Student: A tryptophan on a strand stands out in this site, which is otherwise made of helices and loops. It belongs to our target, the divalent-cation tolerance protein CutA from Verrucomicrobiota, and the binder is a nanobody.

Target sequence: MKLALTTFATQEEAAAVVRQLLEERVIACGTILPPARSLYVWHGKVEDSTESVVLLKTGASRLDDLRERLLALHPYDTPEFVVLDPETASPAYLAWVRQSCGE

Starting nanobody: QVQLVESGGGLVQAGGSLRLSCAASGFTSAILSMAWYRQAPGKEREWVAAIYILDDSIKYADSVKGRFTISRDNAKNTVYLQMNSLKPEDTAVYYCYVLSKNKYWGQGTQVTVSA

Modelled complex:
């Protein structure tokens, strides 16, 4: 399985995109974390914004499809898409993730 | 072919009102959300208001709550933004955004609020 991090301006925006990704079976789960503060430099200034972080869970074979669909659905021109590779997962959970993505 | 046609922008004095509209056509998949974004010079594009169709929720950015109203004509796939009590800080290009099977952006309409 693979994990992917992405961010949205609002919880509701995140939920709309996660629902579409679930319907397409390119993810098994999308966890929308509580609103977070993001600090970063933009045009020479430190910006401080509220964002919704999403943890996506998918099968390893679906990662390229997930990347394409997220880019097509996400309102940002260059959305965050950071992939994490779990060292291990429980066998039952891994089986559920794989089945949910049609693996 | 999907099209988003925005209208209603212009020049207005502070305290005035404008109504933006965005007519959406050519969609073959369900519309999931309709939203307005804006971009002021030298700033990132920012979310303003949205309608989330599946759960019938409407949300506003804090900077516009109580002044702006988003609405939708269900028969016409048209989204509106009623902007009241306008401030110079509201000056931006306003973009219509529709989420369906893909994201779609309008061309943008300029709103200028003079002091």
């Amino acid at each position: 399985m693979k994990l992917a991090l992405t961010t949205f301006a609002t919880q509701e925006e995140a939920a709309a995109v996660v629902r579409q990704l679930l319907e397409e079976r390119v993810i098994a789960c999308g966890t929308i974390l509580p609103p977070a503060r993001s600090l970063y430099v933009w045009h020479g200034k430190v910006e401080d914004s509220t964002e919704s972080v999403v943890l996506l869970k998918t099968g390893a074979s679906r990662l390229d499809d997930l990347r394409e669909r997220l880019l097509a659905l996400h309102p940002y021109d260059t959305p965050e898409f950071v992939v994490l590779d779990p060292e291990t997962a429980s066998p039952a959970y891994l089986a559920w993730v794989r089945q949910s993505c049609g693996e | 072919q999907v099209q988003l046609v925005e209208s209603g922008g212009g020049l207005v004095q502070a305290g005035g009102s404008l109504r933006l509209s965005c007519a959406a056509s050519g969609f073959t998949s369900a519309i999931l959300s309709m939203a307005w974004y804006r971009q002021a010079p030298g700033k990132e594009r920012e979310w303003v208001a949205a309608i989330y169709i599946l759960d019938d929720s409407i949300k506003y950015a804090d900077s516009v709550k109580g002044r702006f109203t988003i609405s939708r004509d269900n028969a016409k796939n048209t989204v509106y933004l009623q902007m009241n009590s306008l401030k110079p800080e509201d000056t931006a290009v306003y973009y219509c955004y529709v989420l369906s099977k893909n994201k779609y952006w309008g061309q943008g309409t300029q709103v200028t609020v003079s002091a």

Tutor: That is the target's Trp42. Numbering runs sequentially along each chain, with no antibody scheme. Every structure and binding effect we discuss is computed, not measured. Each trial is compared with the parent sequence, meaning the best design so far.

Student: The first trial is K59P/Y97W/L99F. The binder's Lys59 forms a salt bridge with target Glu12, Tyr97 touches target Leu73 and Pro75, and Leu99 rests on target Ala16 and Leu73. Is binding tightened or loosened?

Tutor: Greatly loosened, the prediction says, and no reliable pose emerges. Proline removes a charge while the larger rings may crowd the interface, but their effects cannot be separated.

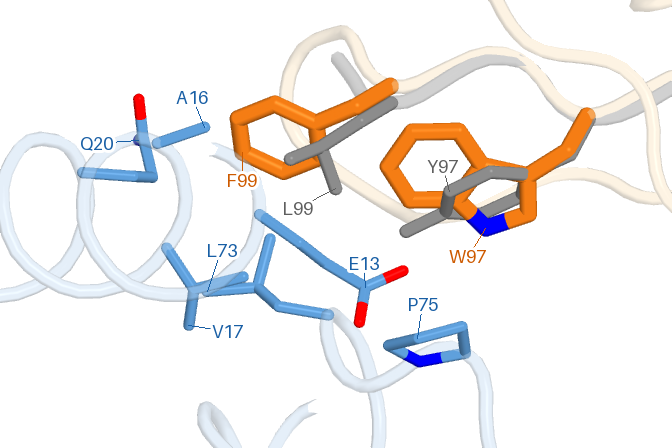
L99F and Y97W overlaid on the earlier pose near target Ala16, Leu73 and Pro75, with old side chains gray, new ones orange and target residues blue. Here and below, any dashes link polar atoms that lie close in one sampled model; some don't hold up in repeat predictions, and the text doesn't count them.

Student: Ser33 in CDR1 has no steady partner on the target. Does S33I undermine what the parent sequence does well?

Tutor: No, predicted binding keeps pace, so the parent sequence stays. Ile33 packs against target Glu13 and Ala16, but the binder's Leu99 leaves Ala16, perhaps cancelling the benefit.

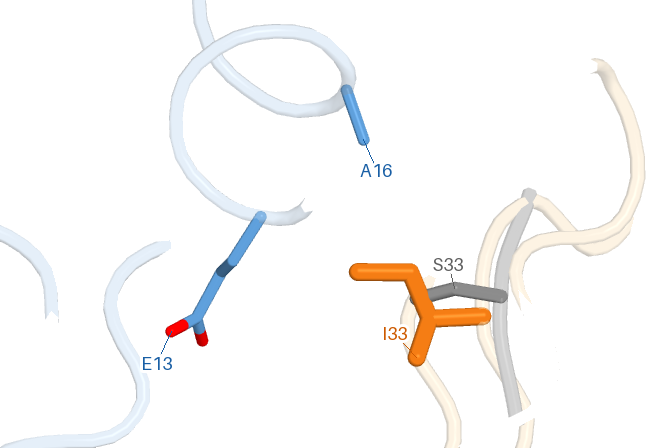
S33I beside target Glu13 and Ala16.

Student: Lys103 in CDR3 hydrogen-bonds to the target backbone at Leu71, Ala72, His74 and Tyr76, and lies against Leu73. Describe how the K103T variant binds.

Tutor: More weakly, as computed, and its placement is uncertain. A target helix ends here, and such ends expose carbonyl oxygens that suit lysine's positive tip. Threonine is probably too short to reach them.

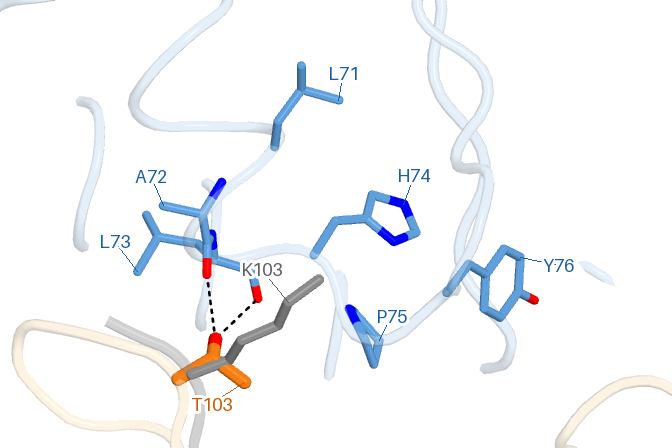
K103T with the target stretch from Leu71 to Tyr76.

Student: With K103L, a longer replacement for that same lysine, is binding tightened or loosened?

Tutor: Sharply loosened, by the look of the prediction, again without a trustworthy pose. Leucine offers hydrocarbon bulk, but its side chain cannot donate hydrogen bonds.

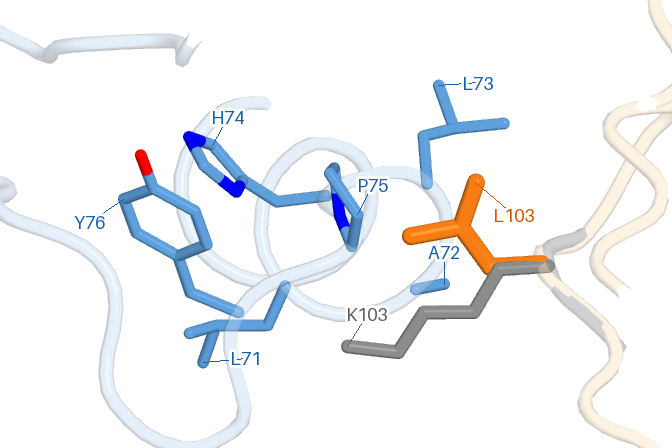
K103L laid onto the earlier pose, beside target Leu71 through Tyr76.

Student: Next is S33I/Y52F/K101E. Ser33 lacks a partner, Tyr52 in CDR2 hydrogen-bonds to target Thr10 and packs on Glu12 and Glu13, and Lys101's backbone bonds to target Arg69. Does this undermine the parent sequence?

Tutor: No, it improves predicted binding and becomes the parent sequence. Ile33 covers target Glu13 and Ala16, Phe52 keeps the packing without the hydrogen bond, and Glu101 keeps the backbone bond. The binder's Leu99 slips off target Ala16, and Lys103 off Leu73. An acid near Arg69 may help, but no swap can claim the credit, and S33I alone was neutral.

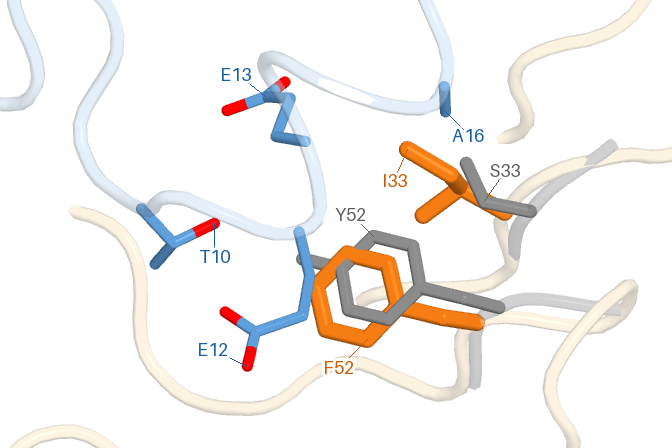
Y52F and S33I with target Thr10, Glu12, Glu13 and Ala16.

Student: Ser57 in CDR2 only grazes target Glu12. How does the S57Y variant compare?

Tutor: It is expected to bind much as the parent sequence does, and is not kept. Tyr57 leans on Glu12 and the binder's Asp55 pairs with target Arg19, yet neither brings a clear gain.

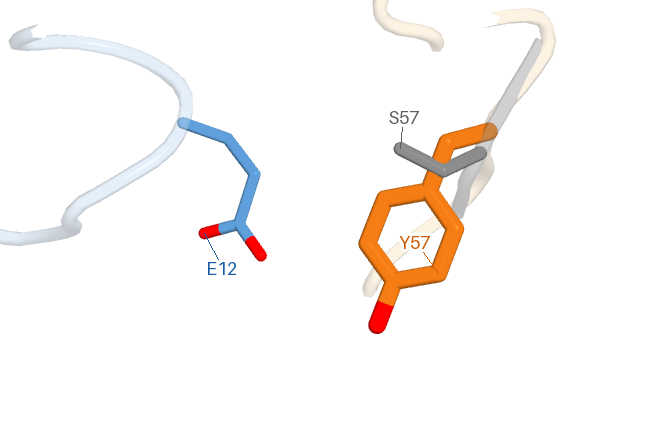
S57Y next to target Glu12.

Student: Tyr97 in CDR3 currently rests on target Pro75. With Y97F, is binding tightened or loosened?

Tutor: Loosened, according to the model. Phe97 still meets Pro75, and the binder's Lys103 regains target Leu73, so the contacts hardly explain it. The missing hydroxyl may matter, since Tyr97 bonds to Leu73's backbone in the starting design.

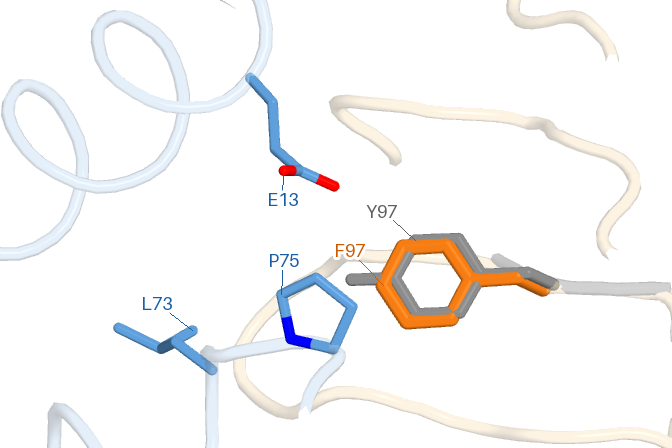
Y97F among target Glu13, Leu73 and Pro75.

Student: Consider I33V/K59S/L99T. Ile33 sits on target Glu13 and Ala16, Lys59 pairs with target Glu12, and Leu99 touches target Leu73. Does this undermine the parent sequence?

Tutor: Yes, severely in the prediction, which settles on no dependable pose. All the side chains shrink, plausibly sacrificing packing and the salt bridge together, so the blame is unassigned.

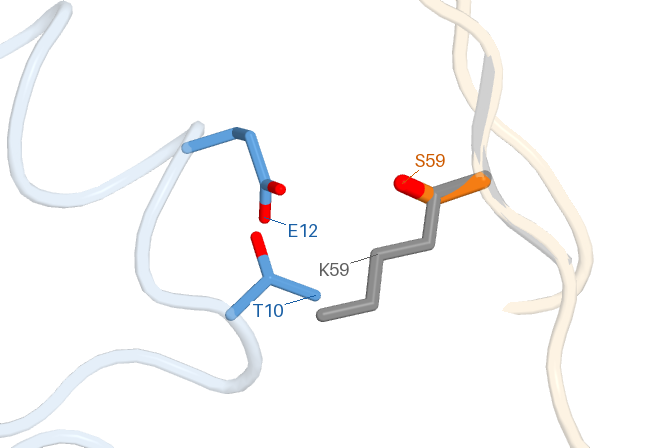
K59S superimposed on the earlier pose, near target Thr10 and Glu12.

Student: Asp55 in CDR2 has no lasting target contact in the parent sequence. Describe how the D55E variant binds.

Tutor: More tightly, as modelled, and we carry it forward. Glu55 forms a salt bridge with target Arg19, while the binder's Lys103 returns to target Leu73. The extra methylene probably lets the same charge reach its partner more easily.

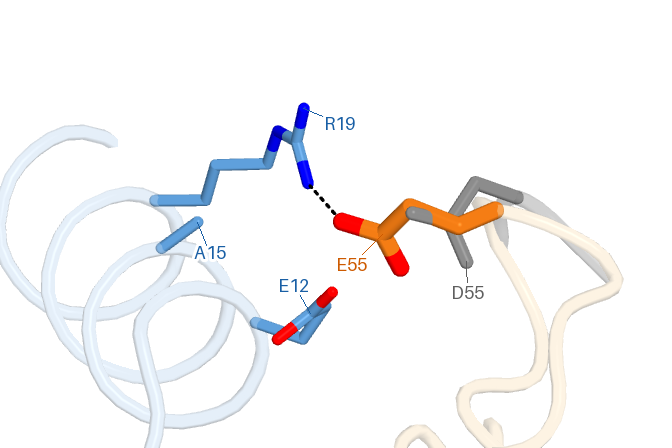
D55E with target Glu12, Ala15 and Arg19.

Student: Now F52Y/L54E/N102D. Phe52 packs on target Glu12 and Glu13, Leu54 brushes target Arg19, and Asn102 hydrogen-bonds to target Arg69. Tightened or loosened?

Tutor: Loosened, the calculation suggests. Tyr52 recovers the bond to target Thr10, but Glu54 lands near the like-charged target Glu23. Asp102 trades its Arg69 bond for contact with target Ala72, and the binder's Lys103 leaves Leu73. Repulsion and the lost bond are both plausible causes.

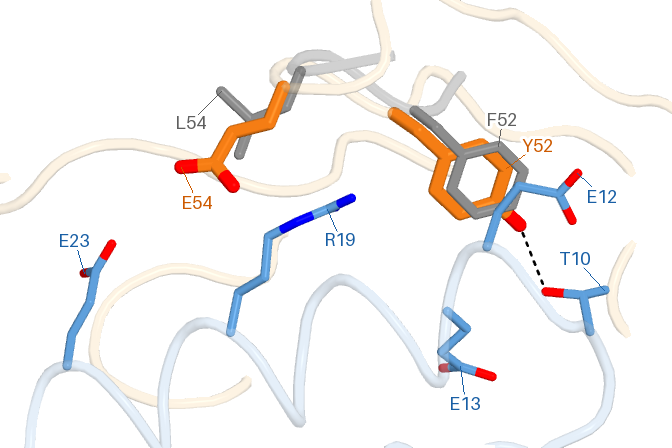
F52Y and L54E with target Thr10, Glu12, Glu13, Arg19 and Glu23.

Student: Tyr97 now bonds to the backbone of target Leu73 as well as touching Pro75. Does Y97W by itself undermine that?

Tutor: Yes, predicted binding falls. Trp97 stays on Pro75 without the hydrogen bond, and the binder's Lys103 loses its own contact with Pro75. With a smaller and a larger ring both faring worse, tyrosine's hydroxyl looks useful.

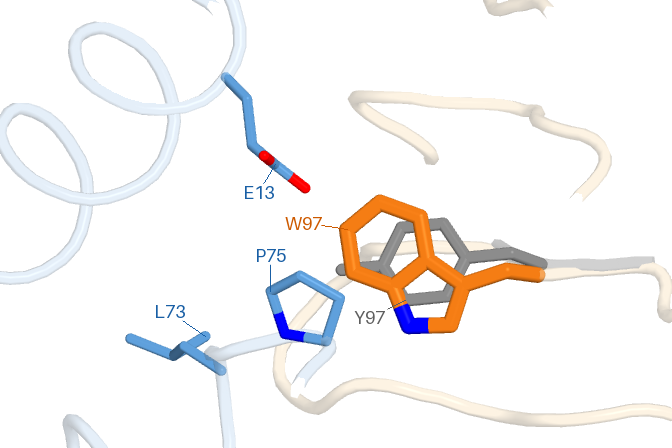
Y97W near target Glu13, Leu73 and Pro75.

Student: Phe52 lies across target Glu12 and Glu13. How does the F52V variant bind?

Tutor: Far more weakly in the prediction, with its position left in doubt. A broad ring can cover the hydrocarbon stems of those glutamates, which valine is probably too small to do.

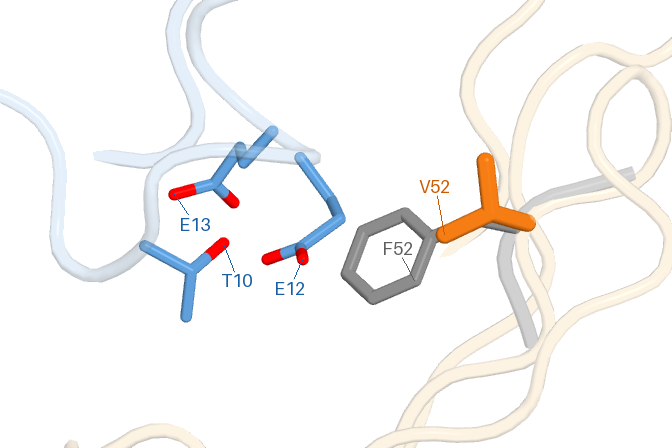
F52V facing target Thr10, Glu12 and Glu13.

Student: Ile33 touches target Glu13 and Ala16. With I33K, is binding tightened or loosened?

Tutor: Loosened, going by the model. Lys33 makes a salt bridge with Glu13 and the binder's Leu32 picks up target Gln20, but position 33 loses Ala16. The charge pair apparently cannot replace a close nonpolar fit.

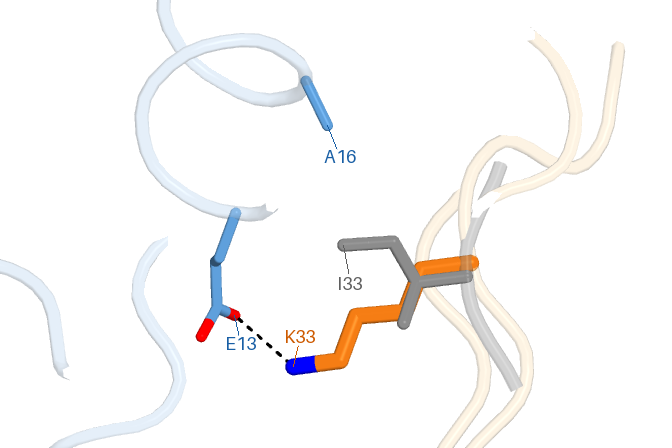
I33K alongside target Glu13 and Ala16.

Student: In this parent sequence, Lys103 has its backbone partners and packs along target Ala72 to Pro75. Does K103L undermine it here?

Tutor: Yes, the computed loss is large. Leu103 retains much of the packing and the backbone-to-backbone bond with Ala72, but the bonds to target Leu71, His74 and Tyr76 vanish. New contacts, Glu55 with target Glu12 and Tyr97 with target Glu13, do not compensate. That points to lysine's charged tip as the valuable part.

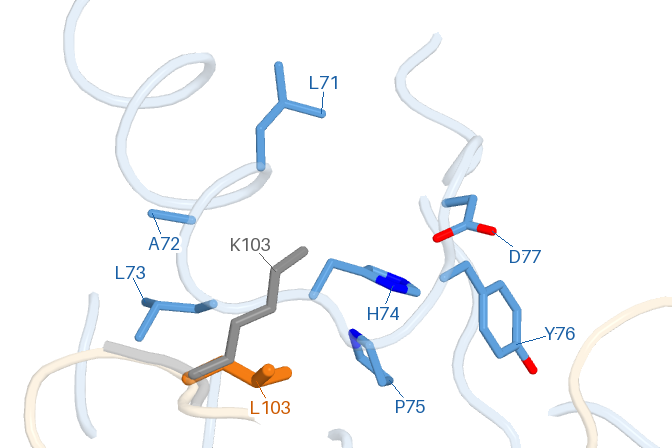
K103L against the target segment from Leu71 to Asp77.

Student: Back to Ser57, still just skimming target Glu12. Describe how the S57H variant binds.

Tutor: About like the parent sequence, by prediction, so serine stays. His57 packs on Glu12 as tyrosine did, suggesting that this position accepts rings without profiting from them.

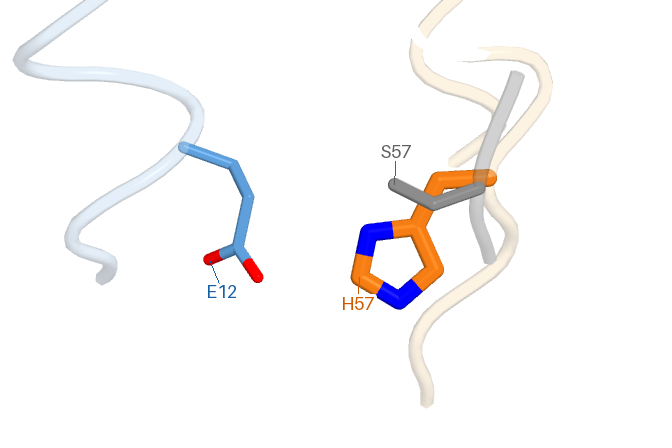
S57H beside target Glu12.

Student: Lys59 in CDR2 both packs against target Glu12 and pairs with its charge. With K59Q, tightened or loosened?

Tutor: Greatly loosened, in the model. Gln59 still touches Glu12 and hydrogen-bonds to it, but the salt bridge is gone. This single swap suggests that the positive charge matters, beyond mere polarity.

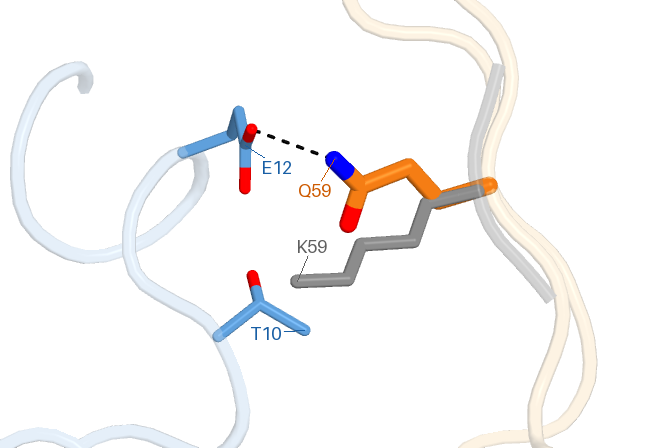
K59Q near target Thr10 and Glu12.

Student: Take L32G/E55A/Y97F. Leu32 has slight contact with target Ala16 and Gln20, Glu55 pairs with target Arg19, and Tyr97 meets target Leu73 and Pro75. Does this undermine the parent sequence?

Tutor: Yes, binding is expected to weaken. Gly32 and Ala55 have no steady partners, Phe97 keeps Pro75 but loses the Leu73 bond, and the binder's Lys103 comes off Pro75. Y97F alone was already unfavorable, so the cost of the others is unclear.

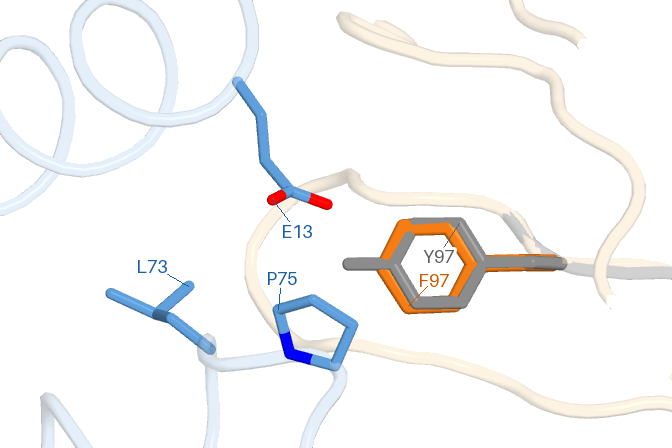
Y97F with target Glu13, Leu73 and Pro75.

Student: Leu32 in CDR1 still hardly reaches target Ala16 and Gln20. How does the L32M variant bind?

Tutor: More tightly, the prediction indicates, making it the parent sequence. Met32 settles on Ala16, while the binder's Phe52 gains target Thr10 and Glu55 gains target Glu12. An unbranched, flexible chain may fit this helix face better.

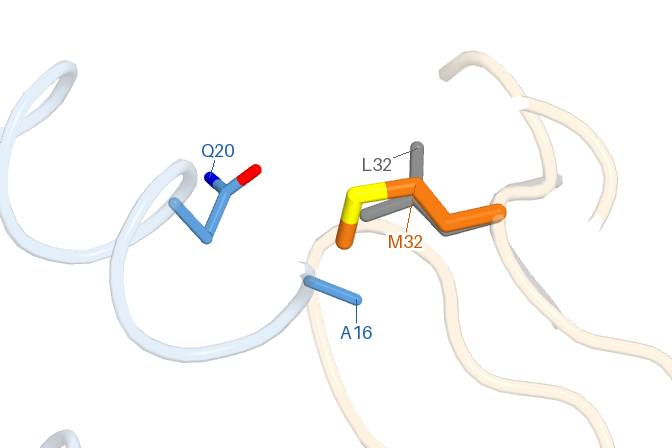
L32M by target Ala16 and Gln20.

Student: Its neighbor Ile33 rests on target Glu13 and Ala16. With I33L, is binding tightened or loosened?

Tutor: Much loosened, as computed. Leu33 holds Glu13 but misses Ala16. The binder's Phe52 loses target Thr10, although Tyr97 regains its bond to target Leu73. These side chains are isomers, so the position of the branch probably decides the fit.

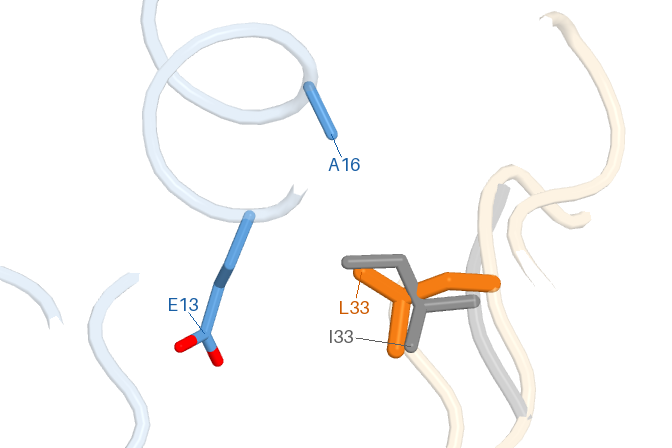
I33L with target Glu13 and Ala16.

Student: Which design comes out best overall?

Tutor: The one carrying L32M/S33I/Y52F/D55E/K101E. It is predicted to bind far better than the start, with a confidently modelled interface, though real binding is unknown.

Final nanobody: QVQLVESGGGLVQAGGSLRLSCAASGFTSAIMIMAWYRQAPGKEREWVAAIFILEDSIKYADSVKGRFTISRDNAKNTVYLQMNSLKPEDTAVYYCYVLSENKYWGQGTQVTVSA

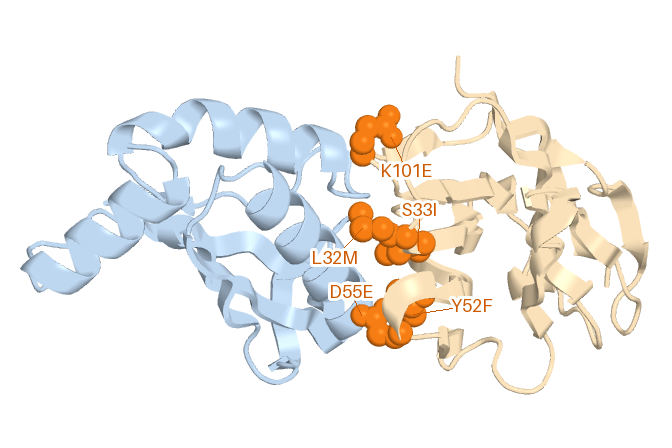
The final complex, with the target pale blue, the binder pale orange and side chains that differ from the start as orange spheres.

Student: What does this target want from a binder?

Tutor: The predictions favor lysines at binder positions 103 and 59, the first for the backbone around the target's helix end, the second for target Glu12. Over target Glu12, Glu13 and Ala16, they favor well-shaped nonpolar side chains: methionine at 32, isoleucine at 33 and an aromatic ring at 52. Tyrosine suits 97, against target Pro75. Glutamate beats aspartate at 55, although in the final model it lies against target Glu12 with no steady bridge to Arg19.

Other binder contacts are never tested alone: Leu99 on target Leu73, Glu101 and Asn102 at target Arg69, and the framework on target Thr10, Trp42 and Pro75. Rings at 57 add little. The predictions argue against neutralizing either lysine, shrinking 52, putting leucine or lysine at 33, changing the ring at 97 and, more tentatively, placing an acid near target Glu23.